Designing an antibody against a four-helix bundle protein

A glutamate, surrounded by polar groups from the antibody's light chain, marks the binding site on this four-helix bundle protein from the Parcubacteria group. All structures and outcomes here are model predictions, and none comes from an experiment.

Target: MRRYSLGVKIDSLFADIIELISMAQFSAKEERPQTLARAITKNDCLKSMLYVLFELKGIEEKHFLELAQKIEEIGRILYGWKNQAGKPFDFTQGKQNRPKSE

Starting antibody Fv: VH: QVQLVQSGAEVKKPGASVKVSCRASGYTFDSYGMSWVRQAPGQGLEWMGWIWPGVEIADYSQKLQGRVTMTTDTSTNTVYMELRTLQSDDTAVYYCARFAFQFQGGKLYIGIDVWGQGTTVTVSS VL: DVVMTQSPLSLPVTLGQPASISCRSSQSLVSNFGNTRLNWFQQGPGQSPRRLIYKASNRASGVPDRFSGSGSGTDFTLKISRVEAEDVGVYYCMQDVQLPFTFGGGTKVEIK

The predicted pose of the binder on its target:
């Protein structure tokens, strides 16, 4: 019923976030920080909604835990990527400016 | 400071529609829900539904399902509540009320925390 | 739907006296995170409601300590230790443990 609107949309919200991550991966260098910020905002909103949905008995505990873990993992990826978005691009290894000897 | 400022009073005839606005300021609009609550003259409070502007998902009370629509305009941080096919018993003060989700000092706060000033809607023939 | 029943409906009180308002729910208000989701709102004459108490016993910011909430499960109480003139108005309990959110019928506090 009422909680169905929020619960039904969860999968589509994750798809939206994955699309934004994909856009950031292939976007122009100058656009990437803005696209990452949009993805971060959407992931934070999804986190808030998921916690509210669980608090209000709108989602079962097993499903909540699965989605919460995915949201936290996505968050770590997004914030890690944002911290590197302003760094010079390294054409030698596609990585940071340090050797891969480690 | 968090503020919710609503549109002015409205007088309507039965069968018409009303669209009440609620302009939010002082917080990140897309990170919070917005409830609507109404109060008929001399009566108690009735929850009408809520909308989450960040994802534009709304849930409505079963009593009003089919007659109420909530929408947002992110460019102005405004939520709208439209009630259609008005009847005399829809005469009420309509409130928007923010539905918060906050971590503060290690505590999670969830619930209605800030109310608009109210919008009087009078339905009379 | 969760039915919220308040008593009394009207509470005339002398300034400086205590006041006690009861609220009962038709089912438990304990959430999935273990919170008791019972709220109290105060509505002064001609004003919008404001939050007094959340999670049964926590005072909202700026609420004087003469207001206290207690209770668990299905029975809850709002107490005003010494009523002041500014406390007149209608008090509502509300559950937000599940949709739809539902309010008690209200208790009108007025000075005799």
């Amino acid at each position: 019923m009422r909680r169905y609107s929020l619960g039904v949309k969860i999968d589509s919200l994750f798809a939206d976030i994955i699309e934004l991550i994909s856009m950031a991966q292939f976007s122009a260098k100058e656009e990437r920080p803005q696209t990452l910020a949009r993805a971060i905002t959407k992931n934070d909103c999804l986190k808030s909604m998921l916690y509210v949905l669980f608090e209000l008995k709108g989602i079962e505990e097993k499903h909540f835990l699965e989605l919460a873990q995915k949201i936290e993992e996505i968050g770590r990826i997004l914030y890690g990527w944002k911290n590197q978005a302003g760094k010079p691009f390294d054409f030698t290894q596609g990585k940071q400016n340090r050797p891969k000897s480690e | 400071q968090v503020q919710l400022v609503q549109s002015g009073a409205e007088v309507k005839k039965p069968g018409a529609s009303v669209k009440v606005s609620c302009r939010a300021s002082g917080y990140t609009f897309d990170s919070y829900g917005m409830s609507w609550v109404r109060q008929a003259p001399g009566q108690g409070l009735e929850w009408m539904g809520w909308i989450w502007p960040g994802v534009e998902i709304a849930d409505y009370s079963q009593k009003l399902q089919g007659r109420v629509t909530m929408t947002t305009d992110t460019s102005t941080n405004t939520v709208y509540m439209e009630l259609r096919t008005l009847q005399s018993d829809d005469t009420a003060v309509y409130y928007c009320a923010r539905f918060a989700f906050q971590f503060q000092g290690g505590k999670l706060y969830i619930g209605i925390d800030v109310w608009g000033q109210g919008t009087t809607v009078t339905v009379s023939s | 739907d969760v039915v919220m029943t308040q008593s009394p409906l009207s509470l005339p009180v002398t300034l400086g006296q205590p006041a006690s308002i009861s609220c009962r729910s038709s089912q438990s208000l304990v959430s999935n995170f273990g919170n008791t989701r019972l709220n109290w709102f105060q509505q002064g004459p001609g004003q919008s409601p404001r939050r007094l108490i959340y999670k049964a016993s926590n005072r909202a910011s700026g609420v004087p300590d003469r207001f206290s909430g207690s209770g668990s499960g299905t029975d809850f109480t709002l107490k005003i230790s010494r009523v002041e003139a500014e406390d007149v108005g209608v008090y509502y309990c509300m559950q937000d443990v599940q949709l739809p959110f539902t309010f008690g019928g209200g208790t009108k506090v007025e000075i005799k």

Numbering runs sequentially along each chain. Antibody residues are marked VH or VL, and unmarked residues belong to the target. The glutamate, Glu55, meets VL Ser31, VL Asn35 and VL Arg37. Each variant is built on and compared with the incumbent, the best design so far.

What comes of aspartate in place of VH Ile57, serine in place of both VH Phe103 and VH Gly106, and phenylalanine in place of VH Leu108? The isoleucine touches Ser5, Leu6 and Lys9, the leucine meets Tyr51, the old phenylalanine grazes it, and the glycine has no contact. This variant is expected to be a stronger binder and becomes the incumbent. VH Asp57 lies against Lys9, where opposite charges may help, and VH Phe108 offers Tyr51 an aromatic partner.

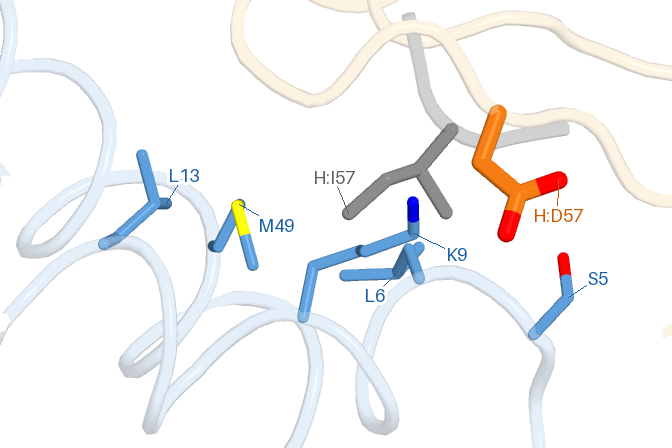
Aspartate in place of VH Ile57 near Ser5, Leu6 and Lys9, with the old side chain gray, the new one orange and target residues blue. Each close-up shows one of several predicted models, with close polar atoms joined by dashes; only those that persist from model to model count as bonds in the text.

How about threonine in place of VH Ser31, whose backbone hydrogen-bonds to Ser48, and leucine in place of VH Asp59, which hydrogen-bonds to Ser5? The result is expected to be a weaker binder. Those bonds disappear and the leucine touches Arg2 instead, probably a poor exchange.

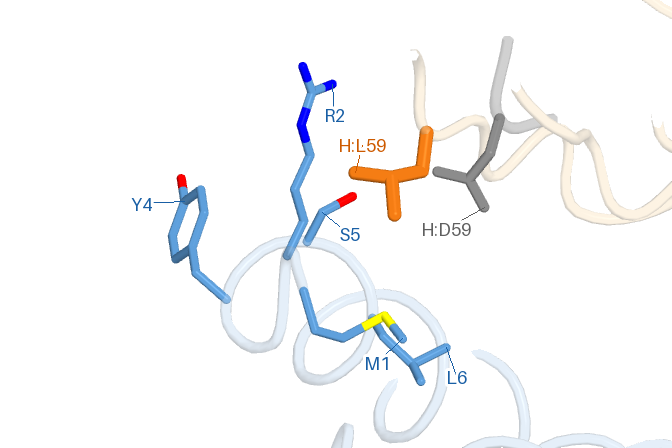
Leucine in place of VH Asp59, with Arg2, Tyr4 and Ser5.

What follows from isoleucine in place of VH Phe29, methionine in place of both VH Gly54 and VH Phe101, and phenylalanine in place of VH Ser103? VH Phe101 touches Lys47, Ser48 and Tyr51, while the others make little or no contact. The combination is expected to be a stronger binder and takes over as incumbent. VH Met54 reaches Leu13, Lys42 and Cys45, VH Met101 meets Ser48, Tyr51 and Val52, and the restored VH Phe103 covers Lys47 and Tyr51. Broader nonpolar coverage is a likely reason.

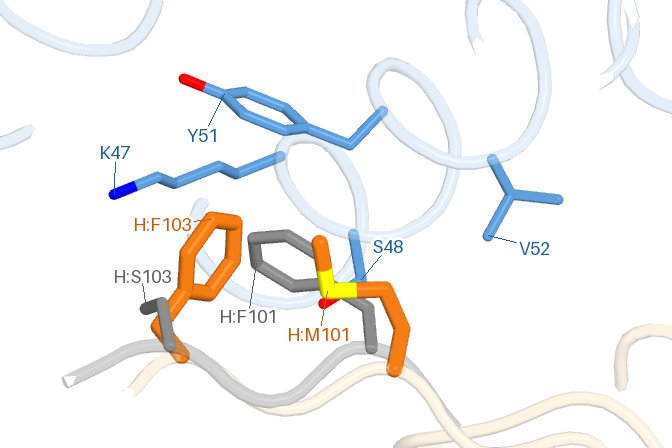
Methionine in place of VH Phe101 and phenylalanine in place of VH Ser103, with Lys47, Ser48, Tyr51 and Val52.

What about aspartate in place of VH Tyr32, which has no contact, and leucine in place of VH Phe99, which touches Val52? This pair is expected to make a stronger binder, giving a new incumbent. Neither new residue contacts the target, so any effect is presumably indirect. VH Asp57 does gain hydrogen bonds to Ser5 and the Leu6 backbone.

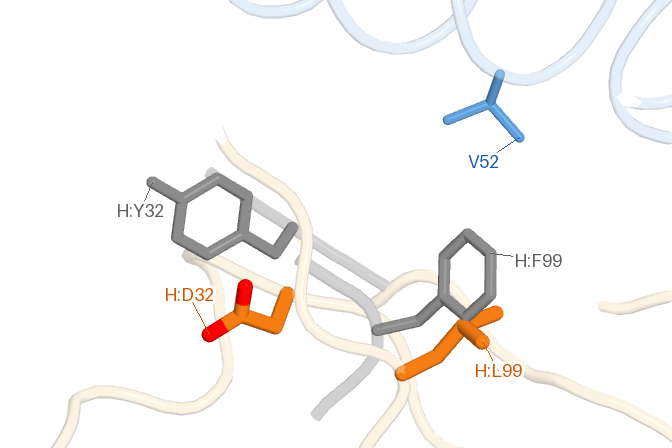
Leucine in place of VH Phe99 and aspartate in place of VH Tyr32, with Val52.

What happens with aspartate in place of VL Asn32 and isoleucine in place of VL Phe33? The asparagine hydrogen-bonds to the Phe54 backbone, and the ring touches Tyr51, Phe54, Glu55 and Phe64. A weaker binder is expected. Aspartate cannot donate that bond, and isoleucine reaches only Phe54 and Glu55; either loss could matter.

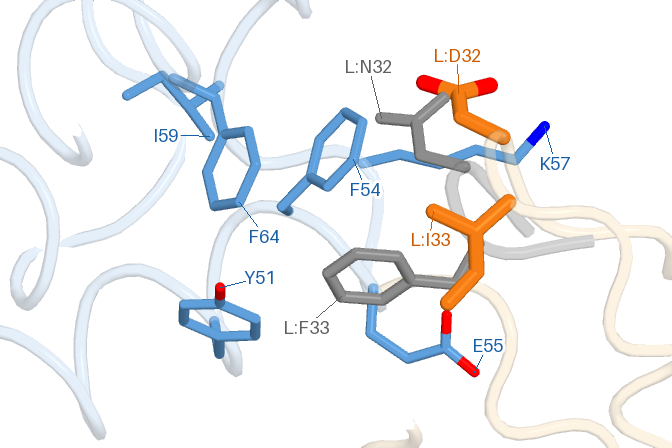
Isoleucine in place of VL Phe33 and aspartate in place of VL Asn32, with Tyr51, Phe54, Glu55 and Phe64.

What results from leucine in place of both VH Asp57 and VL Phe101, arginine in place of VL Gln98, and isoleucine in place of VL Leu99? The aspartate bonds to Ser5 and Leu6, the phenylalanine touches Leu56, the glutamine grazes the target, and VL Leu99 holds Tyr4. This is expected to be a far weaker binder. The aspartate's bonds and the ring's contact vanish, and VL Arg98 sits near Arg3 and Lys57, which probably repel it.

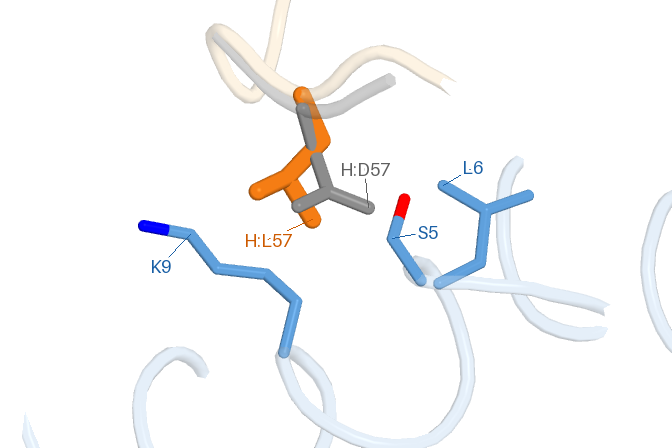
Leucine in place of VH Asp57, with Ser5, Leu6 and Lys9.

How does the design fare with tyrosine in place of VH Phe108, aspartate in place of VL Ser28, threonine in place of VL Asn32, and phenylalanine in place of VL Leu99? The old residues respectively cover Tyr51, Val52 and Glu55, graze Lys57, bond to Phe54 and bond to Tyr4. It is expected to be a much weaker binder. Although the tyrosine and threonine make new hydrogen bonds, VL backbone bonds to Tyr4, Glu55 and Lys57 are lost, perhaps outweighing them.

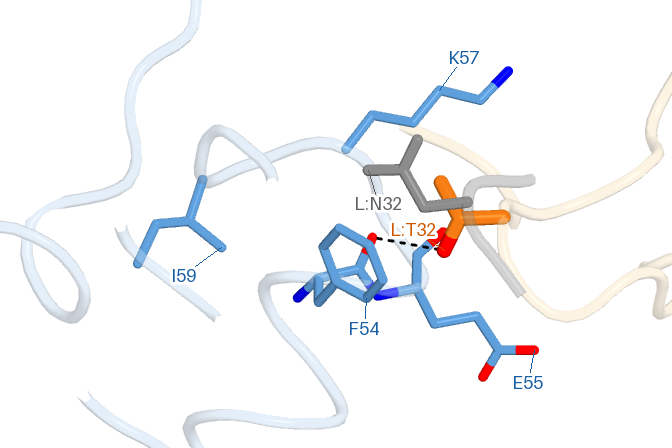
Threonine in place of VL Asn32, with Phe54, Glu55 and Lys57.

What of tryptophan in place of VH Phe103, which touches Lys47, Ser48 and Tyr51, and tyrosine in place of VL Ser31, which hydrogen-bonds to Glu55? The variant is expected to be a weaker binder. Tryptophan misses Ser48, and tyrosine touches Lys57 instead of Glu55. Neighboring backbone bonds also go, suggesting that the bulkier ring disturbs the VL loop.

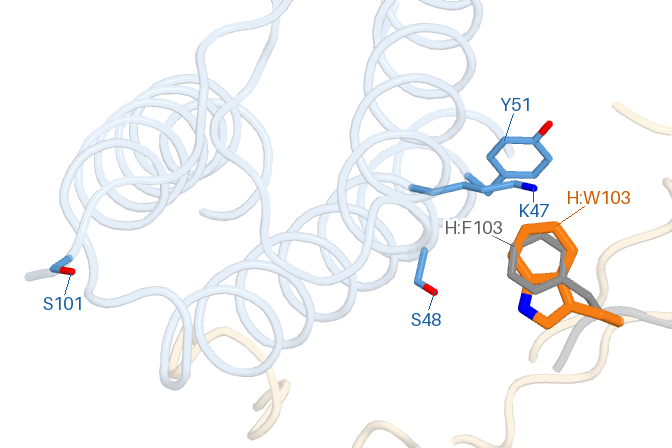
Tryptophan in place of VH Phe103, with Lys47, Ser48 and Tyr51.

What comes of tyrosine in place of both VH Met101 and VH Ile110, arginine in place of VH Gly105, and isoleucine in place of VL Asn32? The methionine now touches Ser48 and Met49, VH Ile110 meets Val52, the glycine has no contact, and the asparagine bonds to Phe54. A far weaker binder is expected. VH Tyr101 misses Met49 and VL Ile32 loses the hydrogen bond, both plausible costs.

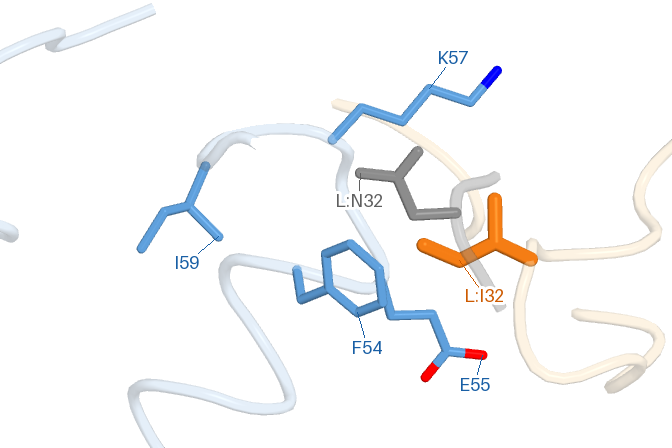
Isoleucine in place of VL Asn32, with Phe54, Glu55 and Lys57.

How about phenylalanine in place of VH Trp52, glutamine in place of VH Asp59, asparagine in place of VH Met101, and leucine in place of VL Pro100? The tryptophan spans Leu6, Met49 and Val52, the aspartate holds Tyr4 and Ser5, the methionine meets Ser48 and Met49, and the proline grazes Arg2. Together these are expected to give a much weaker binder. The antibody shifts, the smaller ring misses Leu6, and the glutamine leaves Ser5. A new bond from VH Asn101 to Ser48 apparently cannot compensate.

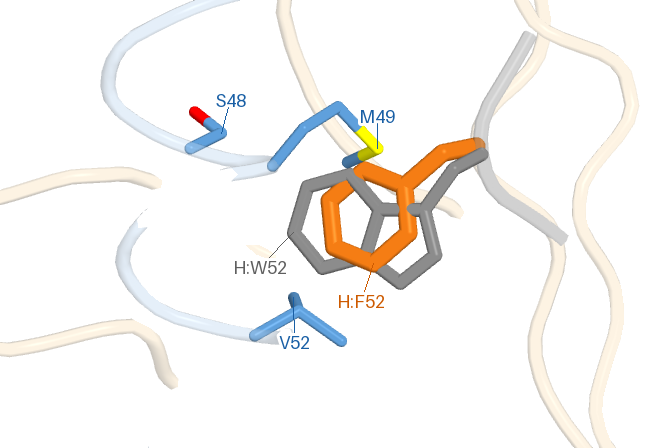
Phenylalanine in place of VH Trp52, with Ser48, Met49 and Val52, the old binder laid onto the new pose.

What follows from glycine in place of VH Met54, isoleucine in place of VH Asp57, arginine in place of VL Asn32, and serine in place of VL Leu99? The methionine covers Cys45 and Met49, while the others bond to Ser5 and Leu6, Phe54, and Tyr4, respectively. This variant is expected to be a far weaker binder. Its placement on the target is too uncertain for contacts to explain why.

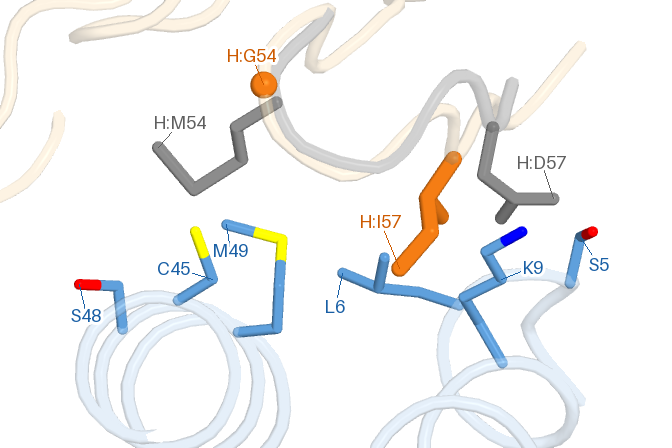
Isoleucine in place of VH Asp57 and glycine in place of VH Met54, with Ser5, Lys9, Cys45 and Met49, the variant laid onto the earlier pose.

What happens with tyrosine in place of VH Asp59, beside Tyr4 and Ser5, and serine in place of VH Met101, against Ser48 and Met49? The design is expected to be a weaker binder. Neither replacement keeps a steady contact; the ring may be too bulky and the serine too short.

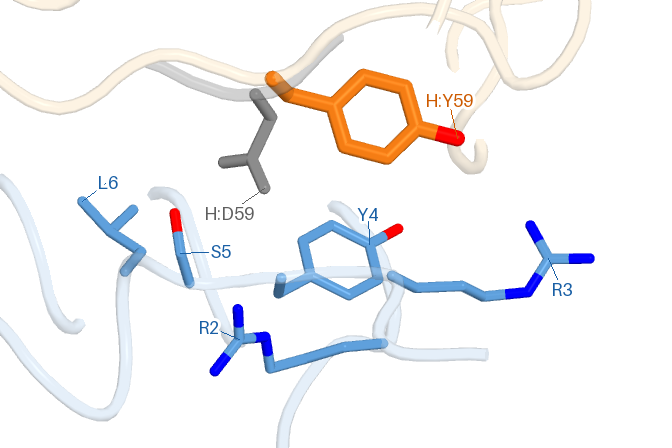
Tyrosine in place of VH Asp59, with Tyr4, Ser5 and Leu6.

What about leucine in place of both VH Val55 and VL Val97, asparagine in place of VH Asp59, and glycine in place of VL Ser28? VH Val55 touches Lys9, Leu13 and Met49, the aspartate bonds to Ser5, and both VL residues lie by Lys57. A weaker binder is expected. VH Leu55 adds Cys45 but loses a backbone bond to Lys9, and VH Asn59 bonds to Ser5's side chain instead of its backbone. Those backbone bonds may matter more than added bulk.

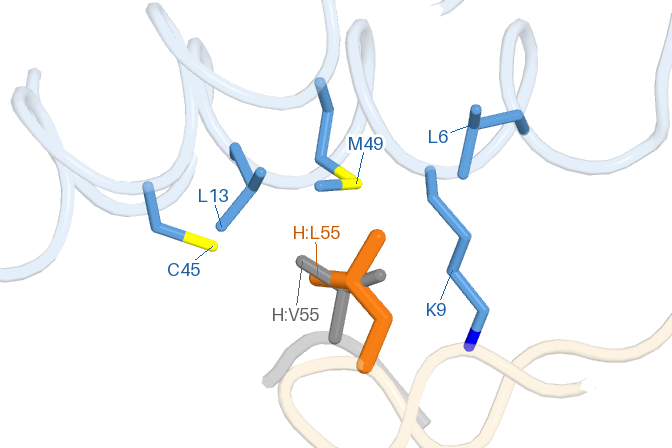
Leucine in place of VH Val55, with Lys9, Leu13, Cys45 and Met49.

What results from leucine in place of VH Phe108 and isoleucine in place of VL Phe33? Both rings touch Tyr51 and Glu55, among other residues. This is expected to be a weaker binder. The leucine keeps only Tyr51, and the isoleucine misses Tyr51 and Phe64, suggesting that this surface suits broad rings.

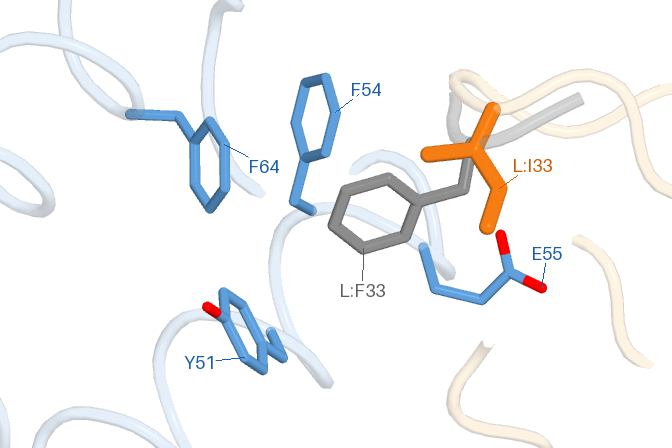
Isoleucine in place of VL Phe33, with Tyr51, Phe54, Glu55 and Phe64.

How does the design fare with leucine in place of both VH Val55 and VH Ile110, proline in place of VH Ala58, and tyrosine in place of VL Phe33? The old residues respectively bond to Lys9, touch Val52, graze Ser5 and cover the Phe54 and Phe64 patch. It is expected to be a far weaker binder. Backbone bonds involving Lys9, Leu6 and Glu55 disappear, as does the Phe64 contact. Proline may distort its VH loop, though its effect is not isolated.

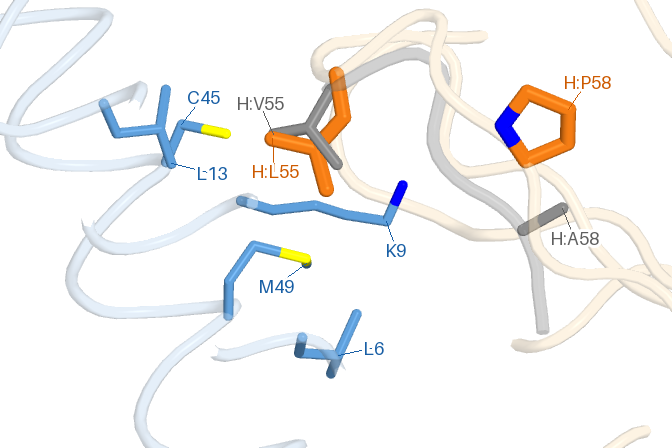
Leucine in place of VH Val55 and proline in place of VH Ala58, with Leu6, Lys9, Leu13 and Met49.

What of tyrosine in place of VH Trp52, which spans Leu6, Met49 and Val52, and lysine in place of VL Asn32, which bonds to Phe54? The pair is expected to make a much weaker binder. Lysine keeps the bond, but the antibody shifts, and tyrosine trades Leu6 and Val52 for a bond to the Cys45 backbone. The larger tryptophan probably helps seat the antibody.

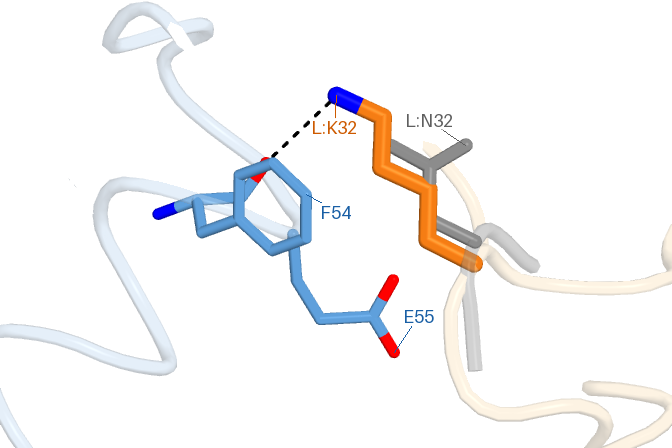
Lysine in place of VL Asn32, with Phe54 and Glu55, the old binder laid onto the new pose.

What comes of glutamate in place of VH Asp59, arginine in place of VH Gly105, proline in place of VL Asp96, and isoleucine in place of VL Leu99? VH Asp59 bonds to Ser5 and VL Leu99 to Tyr4, while the others make little or no contact. A far weaker binder is expected. Both bonds are lost, and glutamate makes no steady contact, hinting that charge alone is insufficient there.

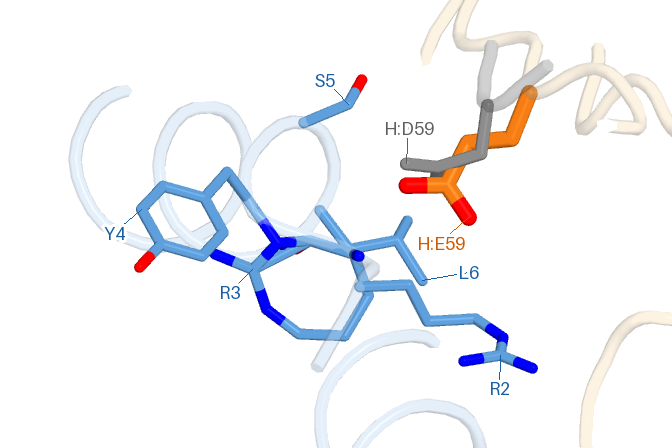
Glutamate in place of VH Asp59, with Tyr4, Ser5 and Leu6.

The best design is the incumbent from the fourth variant. It has a confidently modelled interface and is expected to be a far stronger binder than the start. It carries VH Ile29, Asp32, Met54, Asp57, Leu99, Met101, Ser106 and Phe108, with VL unchanged.

Final sequence: VH: QVQLVQSGAEVKKPGASVKVSCRASGYTIDSDGMSWVRQAPGQGLEWMGWIWPMVEDADYSQKLQGRVTMTTDTSTNTVYMELRTLQSDDTAVYYCARLAMQFQGSKFYIGIDVWGQGTTVTVSS VL: DVVMTQSPLSLPVTLGQPASISCRSSQSLVSNFGNTRLNWFQQGPGQSPRRLIYKASNRASGVPDRFSGSGSGTDFTLKISRVEAEDVGVYYCMQDVQLPFTFGGGTKVEIK

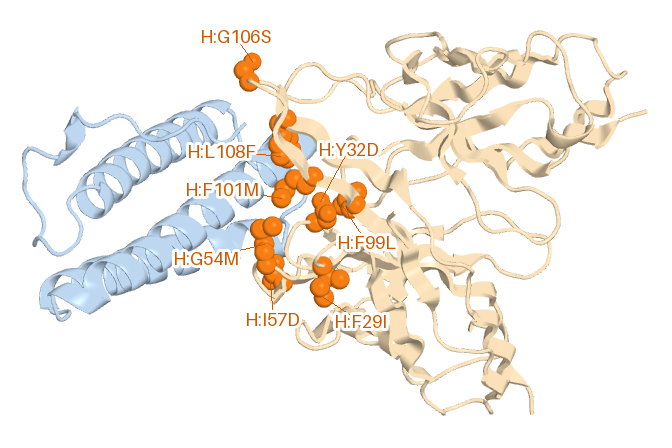
The final complex, with the target pale blue, the binder pale orange and side chains that differ from the start as orange spheres.

Because the mutations come in groups, single-position lessons remain inferences. The predictions favor nonpolar coverage of Met49 and Val52 by VH Trp52, supported by VH Met54, Val55 and Met101. They favor phenylalanines around Tyr51 at VH 103, VH 108 and VL 33, and against Leu56 at VL 101. Near Ser5 they favor short aspartates at VH 57 and 59, with VL Leu99 holding Tyr4. Glu55 suits its polar partners VL Ser31, Asn35 and Arg37, with VL Asn32 bonding to the adjacent Phe54 backbone. The changes to avoid are smaller side chains in place of the interface rings, greasy replacements for polar anchors, positive charge beside Arg3 and Lys57, and extra bulk that costs backbone hydrogen bonds.